User: What is the target, and where does the binder sit?

Advisor: It is a response regulator from Herbaspirillum. The site spans an exposed strand, a neighboring helix and the loops around them. All structures and outcomes here are a model's predictions, plausible but unverified by experiment.

User: Here is the target: MKPPIILMIESNGEAVELARFALWRQNFHCVLQWYDEADAAIERLLPRRQDGETQMPGMIFLDPGMMENNGLDFILAMKAGRDTRSVPIVVFADSDYPPEMPALIDAGAVEYLLKPETAQQYMEMVVDRARRWSKRRRRRASPASAGKDNAGADRTKAGGDD

The starting minibinder, our first baseline, is: MSELQKKLAEFLNKYLGVPEDEVEDFQFFGVSPPDEDGRPALVGFGPKNASIFIPGDIDLDTLKKNGKKLDELTDEELERAIEILREVFE

Predicted structure:
Amino acid sequence: MKPPIILMIESNGEAVELARFALWRQNFHCVLQWYDEADAAIERLLPRRQDGETQMPGMIFLDPGMMENNGLDFILAMKAGRDTRSVPIVVFADSDYPPEMPALIDAGAVEYLLKPETAQQYMEMVVDRARRWSKRRRRRASPASAGKDNAGADRTKAGGDD
Amino acid sequence: MSELQKKLAEFLNKYLGVPEDEVEDFQFFGVSPPDEDGRPALVGFGPKNASIFIPGDIDLDTLKKNGKKLDELTDEELERAIEILREVFE
């Protein structure tokens, strides 16, 4: 199975280094792609038609500080595209940002998070969201609504929180 | 530069987005033997637009000591890295 692509749009290399370390420590099978400009990431990921060779990311971590309007227009643009609207976007802001930004959630981000005080907490948050959002996105499109939910097959608490 | 080195550099650029002028600074921390169980093991870090693959069976302490640039990989490591990237992206 191909590893999910985790895309980080982030200008702070320290945050990216911590994310690399966290995924590595957890032996998380993924490709991490890092862009320090959101427009470059969009340009690479939003072909007008599927070109068949470009794998869409399984999720995006977005630092809203890299963009005007805290990334609102970027999120709207991603949700407008047929091939990109299903990509989960986790907004991960610096600690001096407001504790909530409802407009980003309303635009389609799946979470809005503040970077925590410690590197250990940050690394845990990155791995947790990578596990939740980056793989098996097609599970949500199950043809039978009562079908293969994680509650149906395995009973191992794998469908639990962590 | 060898033909294998050119091929891997092309894949880093095409599939991972590493600019050609930054390929020399991309560091490889592991390339799994072809017959290991589990997932392909290729770990690499670059200065910008870098990507990593997380190996299934690599010891983290060994990774810190085994960072290699493109021109420091053996032909076997180059071939394996190319094979992994082809399987992942093609």
């Amino acid at each position: 199975m191909k590893p999910p692509i985790i895309l980080m749009i982030e200008s702070n290399g320290e945050a990216v280094e911590l994310a690399r370390f966290a995924l590595w420590r957890q032996n998380f099978h993924c490709v991490l792609q890092w862009y320090d400009e959101a427009d470059a990431a969009i340009e690479r990921l939003l072909p007008r038609r599927q070109d068949g060779e470009t794998q869409m990311p399984g999720m995006i971590f977005l630092d809203p500080g890299m963009m005007e309007n805290n990334g609102l227009d970027f999120i709207l643009a991603m949700k407008a595209g047929r091939d990109t609207r299903s990509v989960p976007i986790v907004v991960f802001a610096d600690s001096d940002y407001p504790p909530e930004m409802p407009a980003l959630i309303d635009a389609g981000a799946v979470e809005y998070l503040l970077k925590p005080e410690t590197a250990q907490q940050y690394m845990e948050m990155v791995v947790d969201r990578a596990r939740r959002w980056s793989k098996r996105r097609r599970r949500r499109a199950s043809p039978a609504s009562a079908g293969k939910d994680n509650a149906g097959a395995d009973r191992t608490k794998a469908g639990g929180d962590d | 530069m060898s033909e294998l080195q050119k091929k891997l550099a092309e894949f880093l650029n095409k599939y991972l987005g590493v600019p050609e002028d930054e390929v020399e600074d991309f560091q490889f921390f592991g390339v799994s033997p072809p017959d290991e169980d589990g997932r392909p093991a290729l770990v690499g870090f670059g200065p910008k637009n870098a990507s990593i693959f997380i190996p299934g069976d690599i010891d983290l302490d060994t990774l810190k000591k085994n960072g290699k640039k493109l021109d420091e990989l053996t032909d076997e490591e180059l071939e394996r890295a190319i094979e992994i990237l082809r399987e992942v992206f093609e």

What does Val23Ala with Ile52Asn do to this binder?

Advisor: Predicted binding is weaker, with no reliable pose. Binder Ile52 packs against target Arg20 and Leu32 and pairs its backbone with Leu32, while Val23 has no steady contact. Polar asparagine may suit that packing poorly, though neither substitution is tested alone.

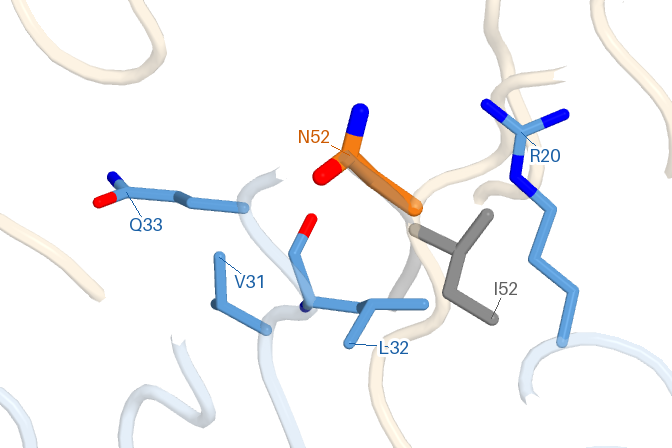
Ile52Asn laid onto the earlier pose by target Arg20, Val31, Leu32 and Gln33, with the old side chain gray, the new orange and the target blue. Dashes in these pictures mark polar contacts in a single prediction; the text counts only contacts that most of the models share.

User: What about Leu60Tyr?

Advisor: Computed binding is about the same, so the baseline stays. Leucine lies against target Trp24 and Arg25, and tyrosine against Phe21 and Trp24. The pose shifts, and the contacts gained may offset those lost.

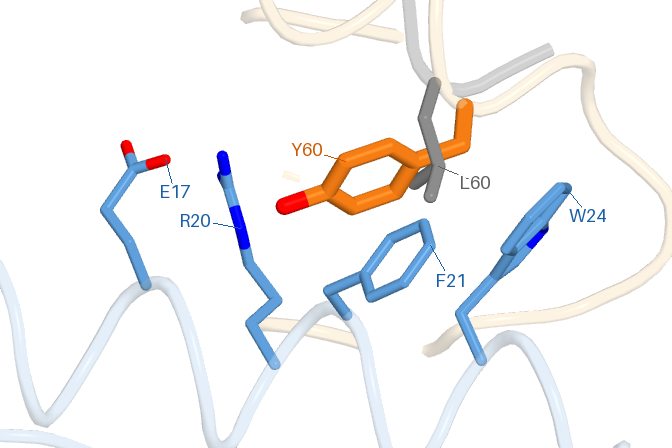
Leu60Tyr near target Glu17, Arg20, Phe21 and Trp24, with the old binder laid onto the new pose.

User: And Ile54Gln with Leu63Met?

Advisor: Predicted binding is much weaker, and the mutant's placement is uncertain. Ile54 nestles among target Leu23, Trp24, Asn27 and Phe28, and Leu63 also touches Trp24. Disturbing both probably loosens this largely hydrophobic patch.

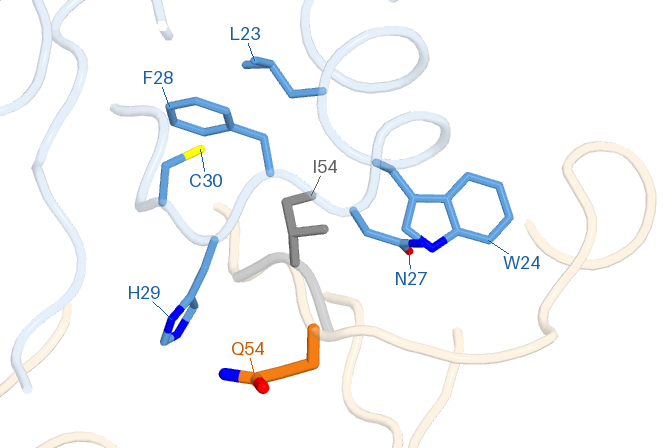
Ile54Gln near target Leu23, Trp24, Asn27, Phe28, His29 and Cys30.

User: How does Arg39Ala with Phe53Lys fare?

Advisor: Computed binding goes down sharply, leaving no dependable pose. Arg39 rests on target His29, and Phe53 covers Pro3 and Val31. A charged lysine likely fits that nonpolar surface badly, but losing the arginine may contribute.

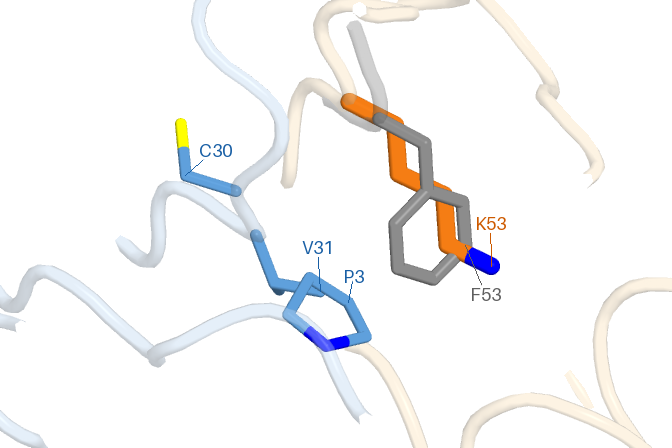
Phe53Lys laid onto the earlier pose by target Pro3, Cys30 and Val31.

User: What happens with Leu16Gln and Phe45Ala?

Advisor: Predicted binding is reduced, and the model cannot place the mutant with confidence. Leu16 grazes target Val31 and Gln33, while Phe45 leans on Arg20. Removing both hydrophobic side chains could cost interface packing or unsettle the binder's fold.

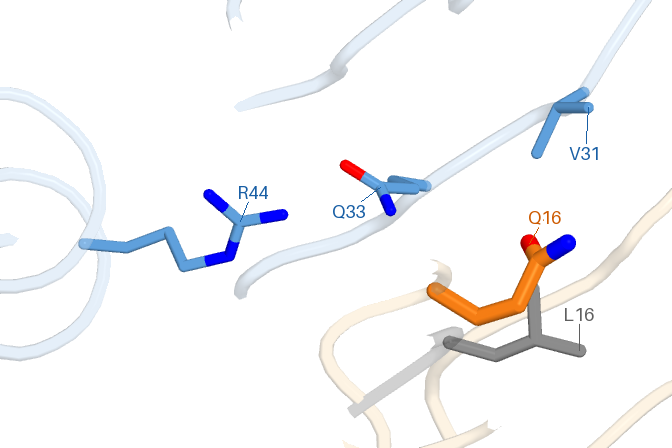
Leu16Gln near target Val31, Gln33 and Arg44.

User: And Glu90Asp?

Advisor: Computed binding goes down, again without a trustworthy pose. Glu90 has no lasting target contact and aspartate keeps its charge, so the contacts do not explain this.

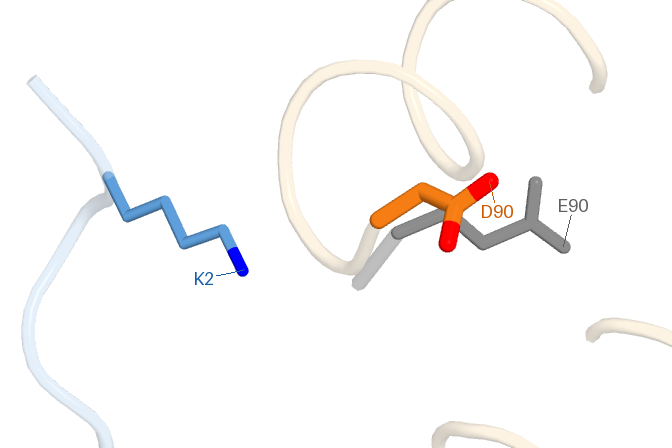
Glu90Asp laid onto the earlier pose by target Lys2.

User: What about Asn49Val with Ser51Ala?

Advisor: Predicted binding is stronger, and this mutant becomes the baseline. Asn49 pairs its backbone with target Trp34, and Ser51 hydrogen-bonds to the backbone of Leu32; their replacements only brush the target. Binder Lys48 now pairs with Trp34, and Ala50 with Leu32. The strand appears to slide into a better register, perhaps helped by valine's preference for strands.

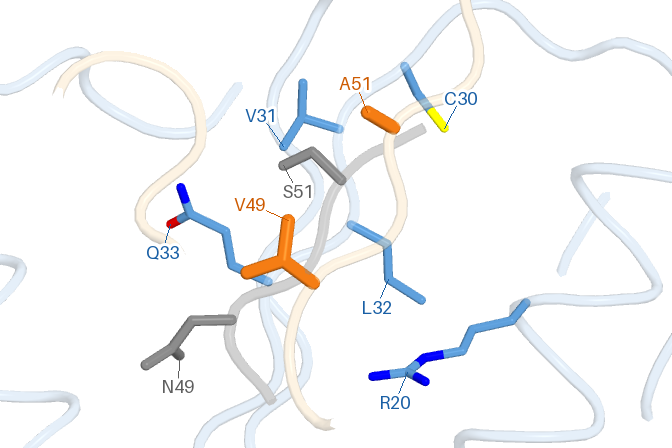
Asn49Val and Ser51Ala near target Arg20 and Cys30 through Gln33, with the old binder laid onto the new pose.

User: How about Lys48Ala, Phe53Asn and Leu63Gln together?

Advisor: Predicted binding is weaker, in a different pose. Lys48's salt bridge to target Asp36 and its pairing with Trp34 give way to alanine resting on Tyr35. Phe53 covers Pro3, His29 and Val31, whereas asparagine just skims His29. Either loss could matter; position 63 has no steady contact before or after.

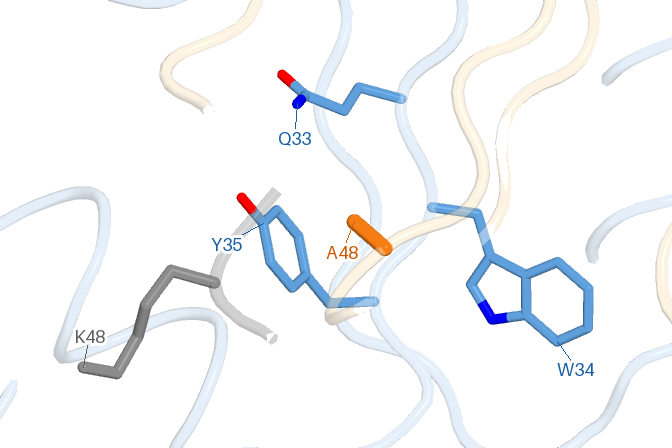
Lys48Ala near target Gln33, Trp34 and Tyr35, with the old binder laid onto the new pose.

User: What does Ile52Glu do?

Advisor: Computed binding goes down. In the new register, Ile52 packs against target Leu23 and Trp24 and pairs with Cys30. Glutamate keeps the pairing and Trp24 but loses Leu23, suggesting that this spot prefers a hydrophobic side chain.

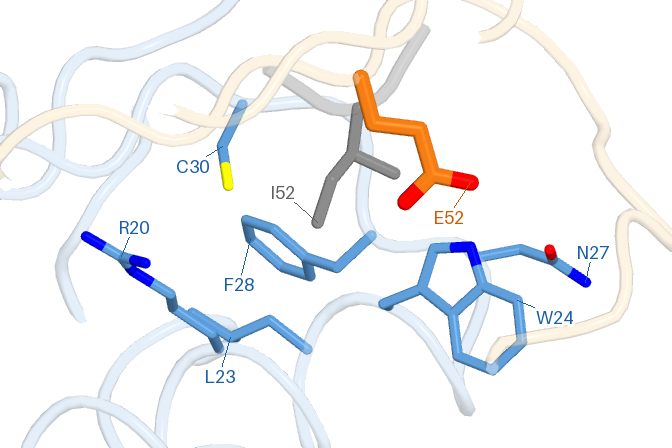
Ile52Glu near target Arg20, Leu23, Trp24, Asn27, Phe28 and Cys30.

User: And Asp57Glu?

Advisor: Predicted binding is improved, and the substitution is kept. Aspartate has no steady contact, while the longer glutamate just reaches target Asn27. So light a touch hardly explains the gain.

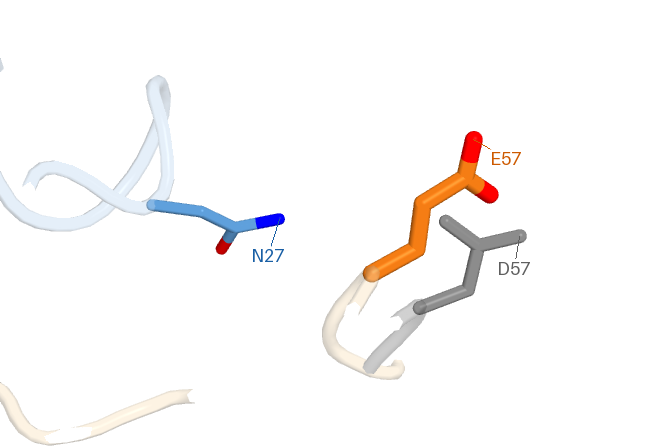
Asp57Glu near target Asn27.

User: What about Arg39Pro with Ile54Ser?

Advisor: Computed binding goes up, and both carry forward. Ile54 by now only grazes target Trp24, Asn27 and His29, whereas Ser54 makes a backbone hydrogen bond with His29. That may extend the strand pairing. Neither residue at 39 holds a contact, but proline could help by stiffening its loop.

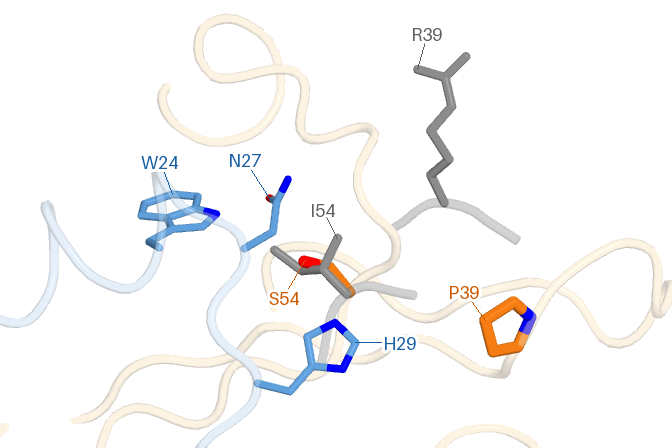
Ile54Ser and Arg39Pro, with target Trp24, Asn27 and His29.

User: How do Phe45Leu and Ala50Val fare?

Advisor: Predicted binding is reduced. Phe45 now lies against target Trp24, but leucine meets Arg20 instead. Valine keeps alanine's packing on Arg20 and pairing with Leu32. The lost aromatic contact is a plausible cause, though valine's bulk could also count.

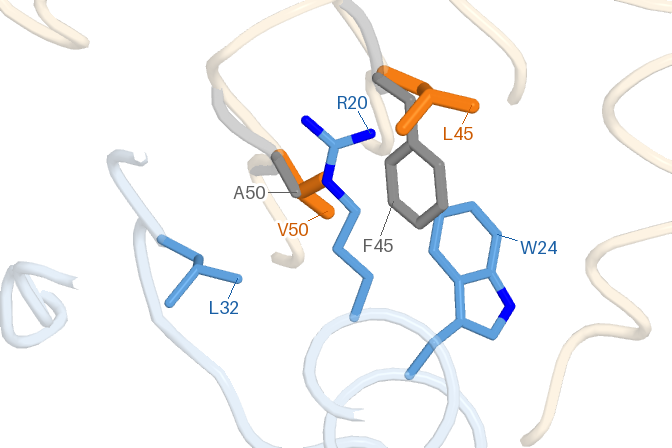
Ala50Val and Phe45Leu near target Arg20, Trp24 and Leu32.

User: And Phe29Leu with Phe53Asn?

Advisor: Predicted binding is far weaker, with no convincing pose. Asparagine again replaces the ring covering target Pro3 and Val31, probably a poor match for them. Binder Phe29 makes no steady target contact but may support the fold.

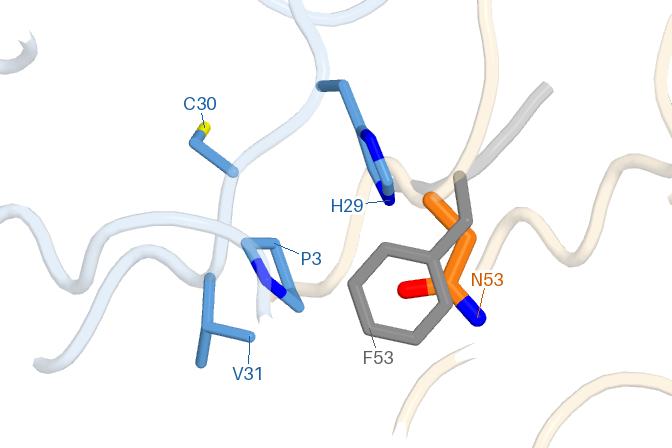
Phe53Asn near target Pro3, His29, Cys30 and Val31.

User: What happens with Ala50Ser, Phe53Ile and Val88Asn?

Advisor: Computed binding goes up, giving a new baseline. Ser50 keeps the Leu32 pairing and hydrogen-bonds to target Arg20, where alanine only packs. Ile53 stays on Pro3 and trades Val31 for His29, while Asn88 touches Pro3 as valine does. No one substitution can take the credit, but position 53 evidently tolerates a nonaromatic hydrophobic residue.

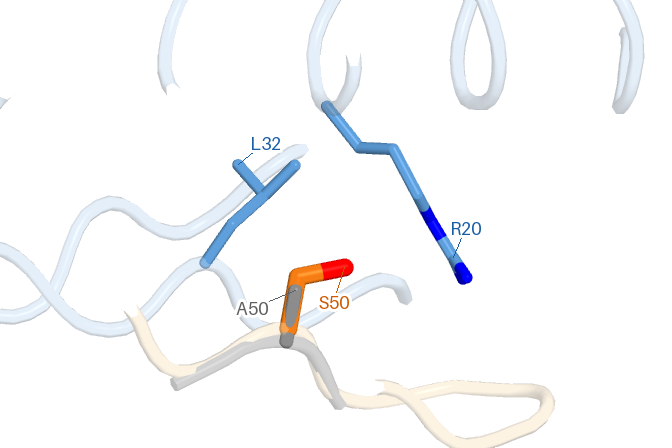
Ala50Ser near target Arg20 and Leu32.

User: And Ile52Leu with Leu63Lys?

Advisor: Predicted binding is stronger, and both are kept. Leu52 retains target Leu23, Trp24 and the Cys30 pairing, exchanging contact with Asn27 and Phe28 for packing on Cys30. Lys63 gives up leucine's contact with Trp24, and Ser50 now packs against Arg20 without the hydrogen bond. Leucine's shape may fit better at 52, though the lysine could also contribute.

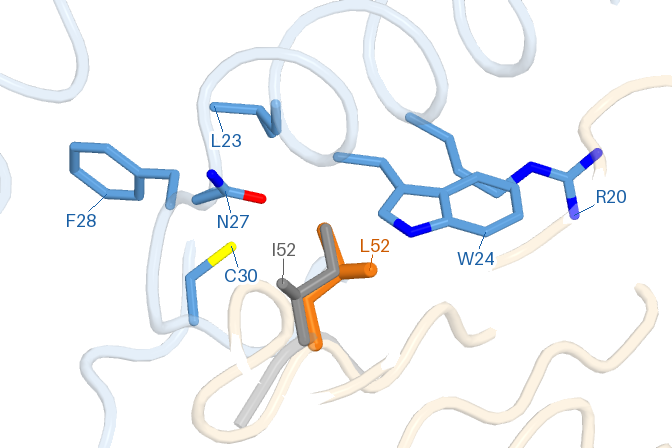
Ile52Leu near target Arg20, Leu23, Trp24, Asn27, Phe28 and Cys30.

User: Which design is best overall?

Advisor: That last mutant, with a confidently modelled interface and far stronger predicted binding than the start: MSELQKKLAEFLNKYLGVPEDEVEDFQFFGVSPPDEDGPPALVGFGPKVSALISPGEIDLDTKKKNGKKLDELTDEELERAIEILRENFE

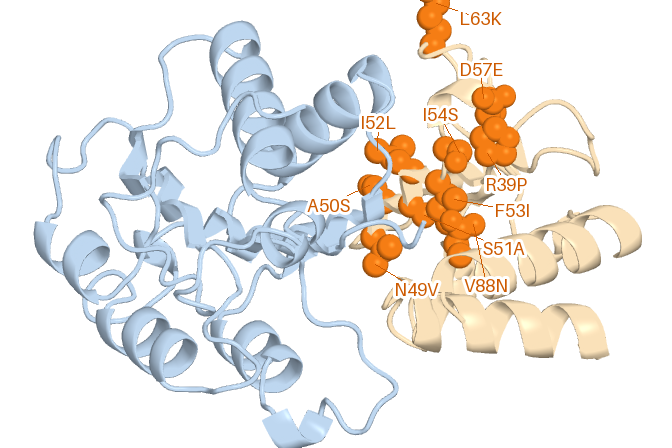
The final complex, with the target pale blue, the binder pale orange and side chains that differ from the start as orange spheres.

User: What does this target want from a binder?

Advisor: The predictions favor a strand paired along the target's exposed edge, with backbone hydrogen bonds from binder positions 48, 50, 52 and 54 to target Trp34, Leu32, Cys30 and His29. They favor lysine at 48 facing Asp36, a small residue at 50 beside Arg20, and leucine or isoleucine at 52 against Leu23 and Trp24. Binder Val43, Phe45 and Leu60 surround Trp24. Position 53 suits a hydrophobic side chain, while binder Leu16 and Phe89 cover target Val31.

The predictions argue against charged or polar residues at 52 and 53, and against shrinking Phe45 or removing Lys48. Only Ile52Glu is tested alone among these, so the other warnings are less certain.